The target is a type II toxin-antitoxin system RelE/ParE family toxin from Pseudomonadota, possibly a single domain of it.

Target sequence: MKIVYLESAGDDLLWMRQYYESVFPEGRSRAQKQFHAVENLLLANPFIGHETHRKSVREFSIPKTPFSFIYRVWPERIEVLRVWDERQNRSILDD

Starting binder, an 86-residue minibinder: QKRVLRFVFFALILPFFLDDESANSEEVRKLVREIEKQAIIVDRKRENGEDADDEKKKLIRLLRRLAKLDPSASNMVDSLISYALN

Folding the sequences together gives this model.
């Protein structure tokens, strides 16, 4: 089992980096640890995230951050579709 | 041009995925900078319609070396390698 970040998550990941470099640098170390911990949690319990309105797409919030994994589960991999800043308008997720 | 992924975007987030010890390692920091530079070369060639096979192979070698130095980055490294192979 492995995690793969899809092309669709690229801008989300860049925003997350910029957020912790420019907006909230004091939170960077904790966010890195939480992000890594959630990756390991998803690998151990792929279905722990709640289901969304999109078929087979699940969501799991990263604790102590405004970000969530939006992901799908396959037999041998987890595909991360988005790393979504929950403070944004969720209608954008449908793009 | 709408959803053209650039390798440099993923290279720029690699430091976020490093563990604290690796992030402070000069060897690892130099490797991440080399990965970023190589990602830019690949992106530029793809934008120009040039063949980038040799440049992609070098990028993949650098990424694999990073994953050996810091297994915490392996998931992101695997994603970049998968994208480069497509």
């Amino acid at each position: 089992m492995k995690i793969v970040y899809l092309e669709s998550a690229g801008d989300d990941l860049l925003w997350m980096r910029q957020y912790y470099e420019s907006v909230f640098p004091e939170g960077r170390s904790r966010a890195q640890k939480q992000f890594h911990a959630v990756e390991n949690l998803l690998l151990a319990n792929p279905f722990i995230g709640h289901e969304t309105h999109r078929k087979s797409v699940r969501e799991f919030s990263i604790p102590k951050t405004p970000f969530s994994f939006i992901y799908r589960v396959w037999p041998e991999r987890i595909e991360v579709l988005r790393v979504w800043d929950e403070r944004q308008n969720r209608s954008i997720l449908d793009d | 041009q709408k959803r053209v992924l650039r390798f440099v975007f993923f290279a720029l987030i690699l430091p976020f995925f490093l563990d604290d010890e690796s992030a402070n390692s000069e060897e690892v920091r130099k490797l991440v900078r080399e990965i970023e530079k190589q990602a830019i070369i690949v992106d530029r060639k793809r934008e120009n319609g040039e063949d980038a096979d040799d440049e992609k192979k070098k990028l993949i070698r650098l990424l694999r070396r990073l994953a050996k130095l810091d297994p915490s980055a392996s998931n992101m490294v695997d994603s970049l390698i998968s994208y480069a192979l497509n």

All structures and binding effects described here were predicted, and none were measured.

Round 1 mutated leucine 12 to alanine and isoleucine 13 to valine in the binder's first helix, and predicted binding was about the same. Neither the starting design nor this variant with smaller side chains could be placed reliably on the target, so there were no contacts to compare. The starting sequence remained the working design.

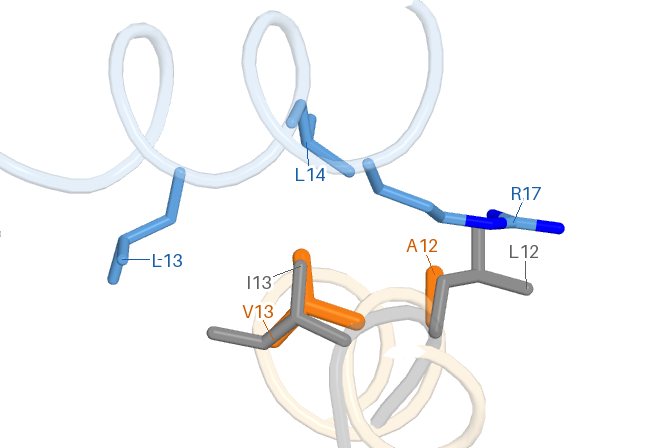
Binder leucine 12 to alanine and isoleucine 13 to valine near target Leu13, Leu14 and Arg17, with old side chains gray, new ones orange and target residues blue. These views use one predicted model apiece and draw its polar contacts as dashes; only those that persist from model to model count as bonds in the text.

Round 2 changed isoleucine 13 to tryptophan and phenylalanine 16 to glutamate, with a negative predicted effect. The pair added bulk at one position and replaced an aromatic ring with a charge at the other. The binding mode was still uncertain, so contacts could not explain the decline.

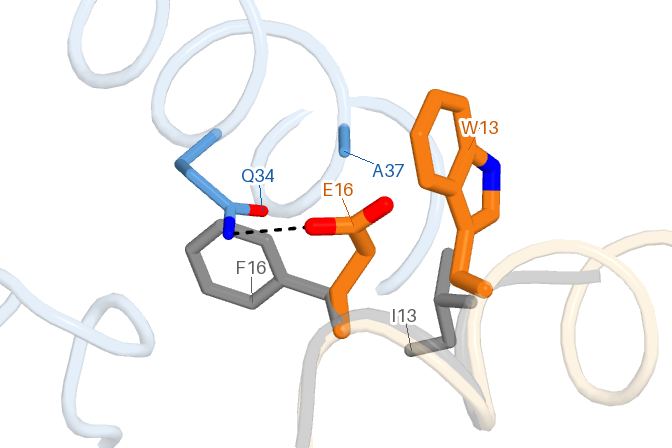
Isoleucine 13 to tryptophan and phenylalanine 16 to glutamate, with the old binder overlaid on the new pose and target Gln34 and Ala37 drawn.

In round 3, phenylalanine 10 to leucine and leucine 12 to isoleucine left predicted binding essentially unchanged. Both swaps kept the helix hydrophobic, but again no dependable pose emerged, so the tie said little about what either position would tolerate in an interface.

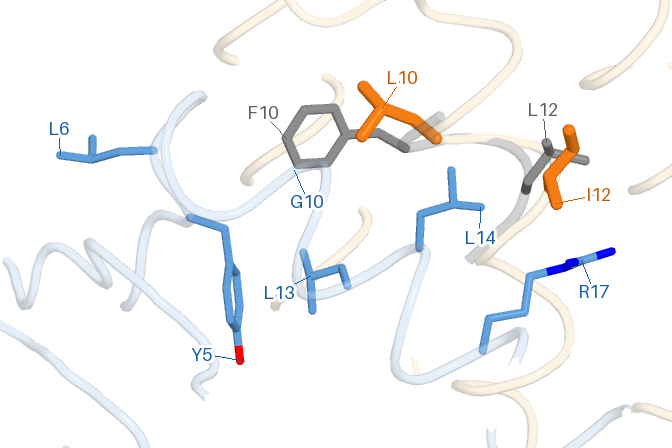
Phenylalanine 10 to leucine and leucine 12 to isoleucine beside target Tyr5, Leu6, Gly10, Leu13, Leu14 and Arg17.

Round 4 mutated aspartate 19 to threonine, in the loop after the first helix, and predicted binding was far stronger. The binder now had a defined pose, although Thr19 itself only grazed target Gln32. So light a contact hardly explains the gain. Removing a negative charge or changing the loop's preferred shape may have helped the neighboring helix settle onto the target. This became the working design.

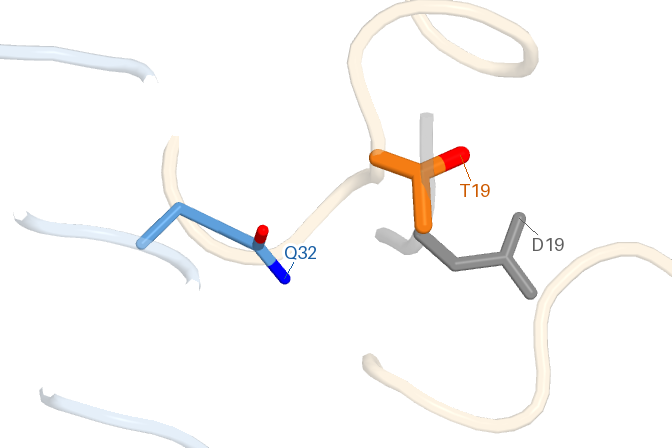
Aspartate 19 to threonine next to target Gln32.

Round 5 changed serine 72 to tryptophan and tyrosine 83 to tryptophan, both in the fifth helix, which was computed to be unfavorable. Ser72 had brushed target Gln32, His36 and Glu39, whereas Trp72 rested against Lys33 and His36. Trp83 packed against target Leu6, replacing light contacts with Tyr5, Leu6 and Glu7.

Meanwhile, binder Phe16 lost its packing with target Phe35 and switched its backbone hydrogen bond from Arg28 to Gln32, and binder Phe17 lost its own bond to Gln32. The larger rings may have gained local contact at the expense of the first helix's fit. Neither was kept.

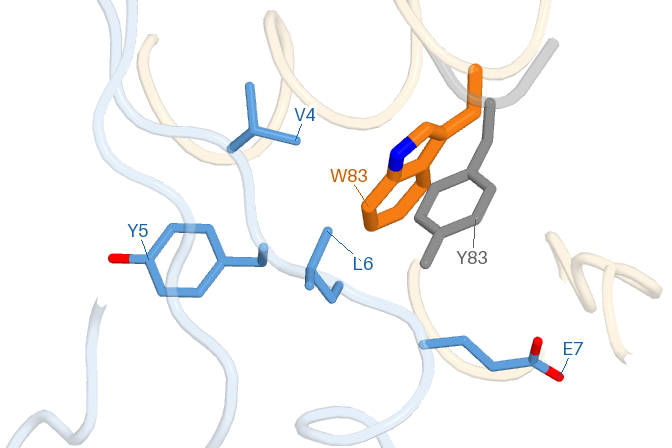
Tyrosine 83 to tryptophan beside target Val4, Tyr5, Leu6 and Glu7.

Round 6 tried phenylalanine 10 to asparagine alone, and the predicted effect was strongly negative. The ring had packed against target Glu7, while the asparagine found no lasting partner. Binder residues 16 to 18 also lost or rearranged their backbone hydrogen bonds to target Arg28 and Gln32. A small polar side chain probably could not supply the nonpolar surface that seated this end of the helix, and Phe10 stayed.

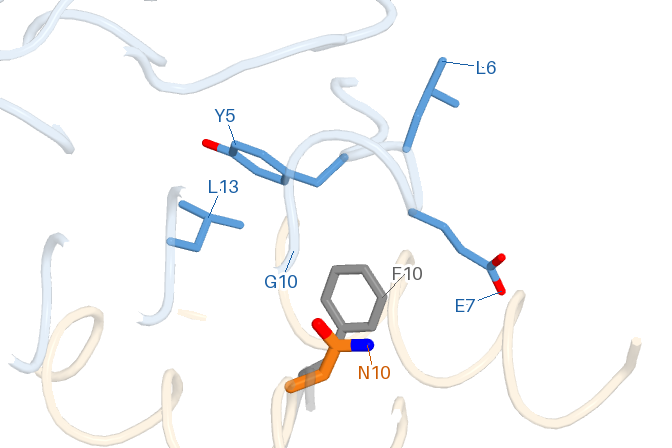
Phenylalanine 10 to asparagine near target Tyr5, Leu6, Glu7, Gly10 and Leu13.

Round 7 combined leucine 12 to valine with isoleucine 13 to valine, and the variant was far inferior by the score. In the working design, the backbone of binder Leu12 hydrogen-bonded to target Arg17, and Ile13 lay against target Leu13 and Leu14. With the valines, the pose became uncertain. Valine has less reach and is less comfortable in a helix, so poorer packing or a distorted backbone could have been responsible.

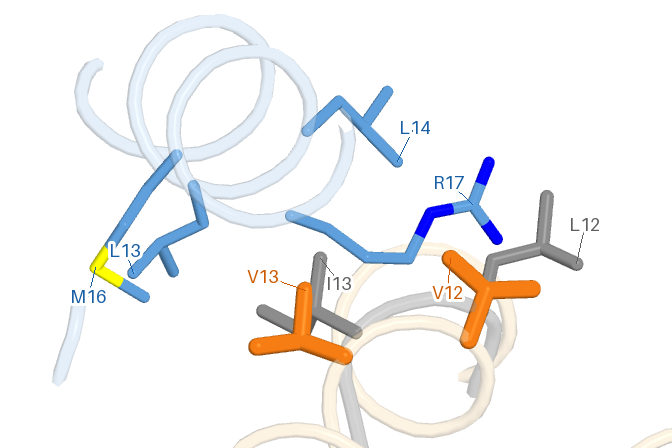
Leucine 12 to valine and isoleucine 13 to valine facing target Leu13, Leu14, Met16 and Arg17.

In round 8, phenylalanine 10 to leucine together with serine 82 to proline was predicted to diminish binding sharply. Phe10 had rested on target Glu7 and Ser82 had just reached target Lys2, but the variant had no reliable placement. Proline may have disrupted the fifth helix, or the loss of the ring may have mattered. The two effects could not be separated.

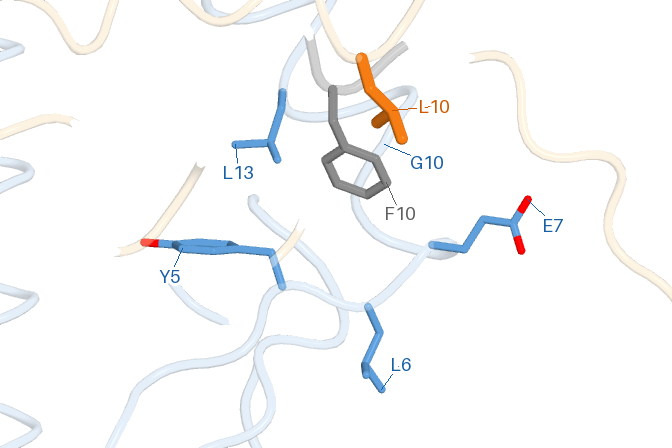
Phenylalanine 10 to leucine near target Tyr5, Leu6, Glu7, Gly10 and Leu13.

Round 9 paired phenylalanine 10 to tyrosine with leucine 12 to isoleucine, and predicted binding was much weaker. The defined pose that had supported the contacts with target Glu7 and Arg17 disappeared. Tyrosine adds a hydroxyl that needs room and a partner, while isoleucine branches close to the backbone, and either might have upset the fit. The round 4 sequence remained the working design.

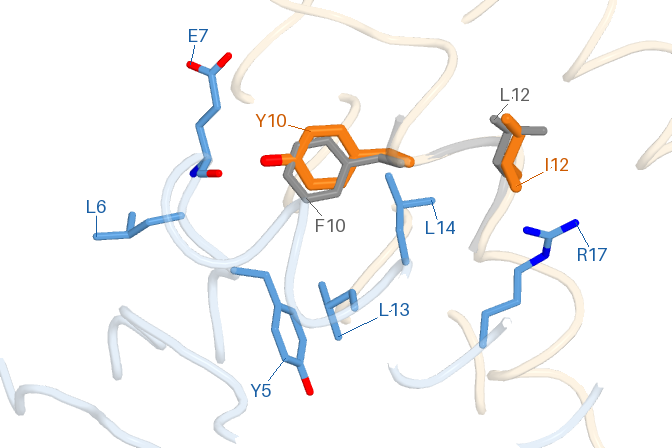
Phenylalanine 10 to tyrosine and leucine 12 to isoleucine with target Tyr5, Leu6, Glu7, Leu13, Leu14 and Arg17.

Round 10 mutated glutamine 1 to serine and phenylalanine 9 to isoleucine, with a positive predicted effect. Neither residue at position 1 held a steady contact. Phe9 had packed against target Asp11 and Leu14, whereas Ile9 sat against Gly10 and Leu14, plausibly because a compact side chain could approach the small glycine more closely.

The pose also shifted. Binder Arg3 and Leu5 formed backbone-to-backbone hydrogen bonds with target Glu7 and Tyr5, much as paired strands do. Binder Asp20 lost its hydrogen bond to target Ser29, and Asn75 lost its bond to Glu39. Both mutations entered the working design, their separate contributions unknown.

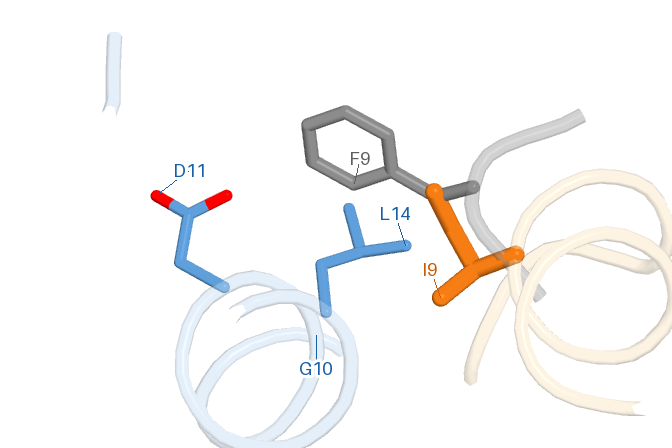
Phenylalanine 9 to isoleucine beside target Gly10, Asp11 and Leu14.

Round 11 changed leucine 5 to lysine in the N-terminal loop, and the result was inferior by the score. Leu5 had packed against target Tyr5, Leu6 and Glu7, while lysine only skimmed Glu7 despite their opposite charges. The pose moved and the backbone pairing came apart, though binder Asn75 regained its bond to target Glu39. The leucine had probably helped hold that pairing in place, and it was retained.

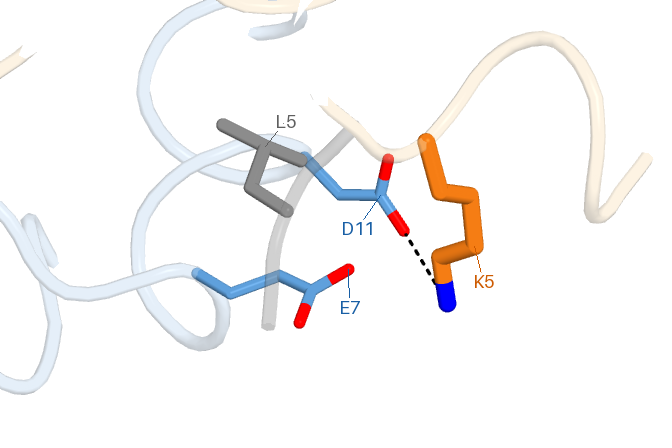
Leucine 5 to lysine, with the old binder overlaid on the new pose and target Glu7 and Asp11 drawn.

Round 12 introduced phenylalanine 17 to leucine and alanine 23 to arginine, which was computed to be highly favorable. Leu17 kept both the backbone hydrogen bond to target Gln32 and the packing against Phe35. In the second helix, Ala23 had made no stable contact, but Arg23 lay against target Arg28. Arginines can stack despite their like charges, though this need not have been the source of the gain.

The pose shifted again, giving up the N-terminal backbone pairing while binder Phe10 gained packing with target Glu7, Gly10 and Leu13. Better seating of the first helix may have outweighed that loss. Both mutations were carried into the working design.

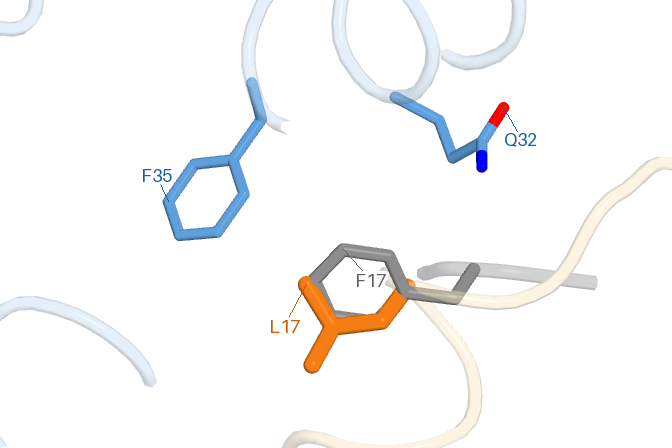
Phenylalanine 17 to leucine beside target Gln32 and Phe35.

In round 13, leucine 18 to tyrosine and proline 71 to asparagine had a large negative predicted effect. Loop residue 18 went from grazing target Gln32 to forming a backbone hydrogen bond with it, and position 71 had no steady contact either way. However, binder Asp20 lost its bond to target Ser29, which had returned in the working design, and Arg23 left Arg28. The pair may have displaced the start of the second helix, and it was dropped.

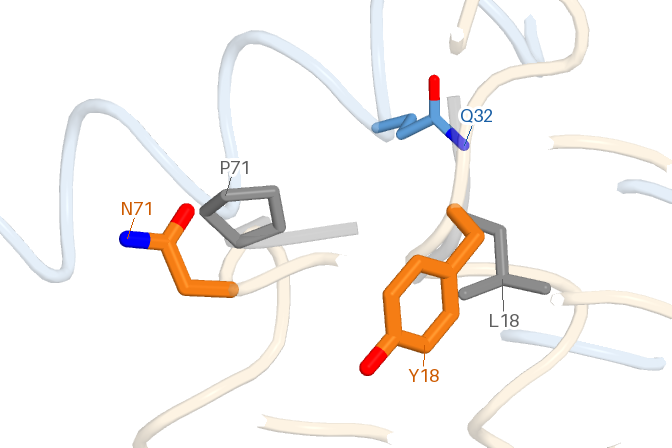
Leucine 18 to tyrosine and proline 71 to asparagine, with target Gln32 drawn.

Round 14 mutated leucine 12 to asparagine and alanine 73 to isoleucine, and the predicted effect was neutral. Asn12 preserved the hydrogen bond to target Arg17, consistent with that bond using the backbone. Ile73 added a faint contact with target His36, while binder Phe16 lost its packing with Phe35. The working design was unchanged.

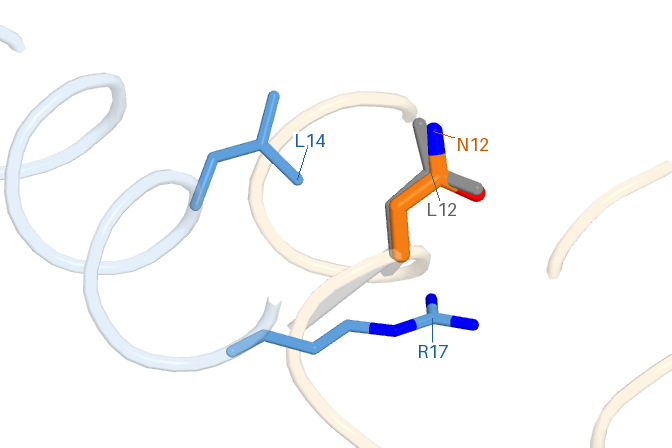
Leucine 12 to asparagine near target Leu14 and Arg17.

Round 15 changed leucine 18 to alanine and methionine 76 to leucine, and predicted binding was weaker. Locally little changed, as Ala18 still brushed target Gln32 and Leu76 still packed against Tyr5. Elsewhere, binder Asn75 gained contact with target Ile3, but Phe16 lost its packing with Gln32 and Phe35, and Tyr83 left Val4. Those indirect losses may explain the decline, and neither mutation was kept.

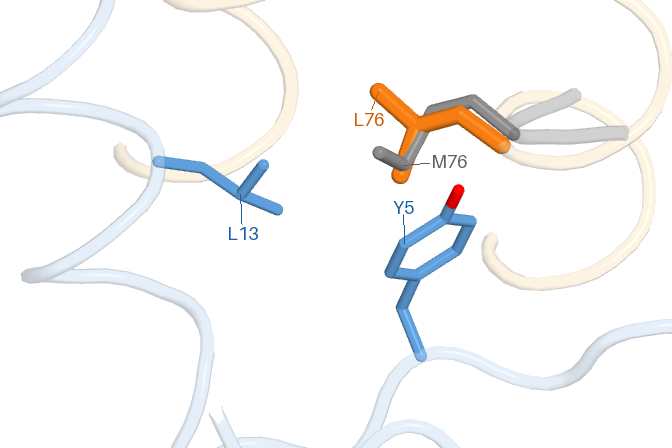
Methionine 76 to leucine beside target Tyr5 and Leu13.

Round 16 combined phenylalanine 10 to tryptophan with leucine 17 to phenylalanine and was predicted to diminish binding. Trp10 still touched target Tyr5, Gly10 and Leu13 but exchanged Glu7 for Leu6, and Phe17 made the same contacts as Leu17. Binder Ile9 lost target Gly10, and Tyr83 swapped its packing with Val4 for a hydrogen bond to the Glu7 backbone. The larger ring at 10 may have nudged the helix aside, but the reversion at 17 could also have contributed.

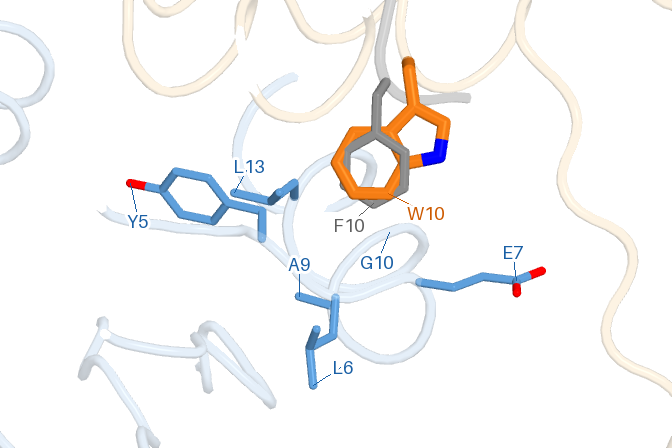
Phenylalanine 10 to tryptophan near target Tyr5, Leu6, Glu7, Ala9, Gly10 and Leu13.

The best design overall came from round 12 and carried Ser1, Ile9, Leu17, Thr19 and Arg23. It had a confidently modelled interface and far stronger predicted binding than the start.

Final sequence: SKRVLRFVIFALILPFLLTDESRNSEEVRKLVREIEKQAIIVDRKRENGEDADDEKKKLIRLLRRLAKLDPSASNMVDSLISYALN

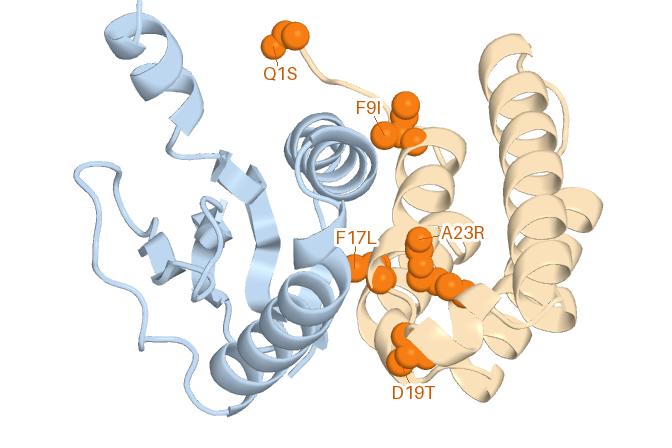
The final complex, with the target pale blue, the binder pale orange and side chains that differ from the start as orange spheres.

For this target, the predictions favor a hydrophobic first helix. Binder Ile9 and Ile13 cover the target's Gly10, Leu13 and Leu14, and Phe10 fits against Tyr5, Glu7, Gly10 and Leu13. Phe16 supplies a broad aromatic contact with target Met16, Arg17, Tyr20, Arg28, Ala31, Gln32 and Phe35, with Leu17 also against Phe35. The backbones of binder residues 12 and 17 hydrogen-bond to target Arg17 and Gln32.

Beyond that helix, the predictions favor threonine over aspartate at 19, and the best design pairs Asp20 with target Ser29 and Arg23 with Arg28. The fifth helix provides mixed support: small Ser72 against target His36, polar Asn75 bonded to Glu39, flexible Met76 against Tyr5, and Ser79 and Tyr83 bonded to the Tyr5 backbone.

The predictions argue against asparagine at 10 and, in the pose where it was tested, lysine at 5. Valines at 12 and 13, tryptophans at 72 and 83, proline at 82, replacements of Leu18 and other substitutes for Phe10 also warrant caution, though each was tested only alongside another mutation.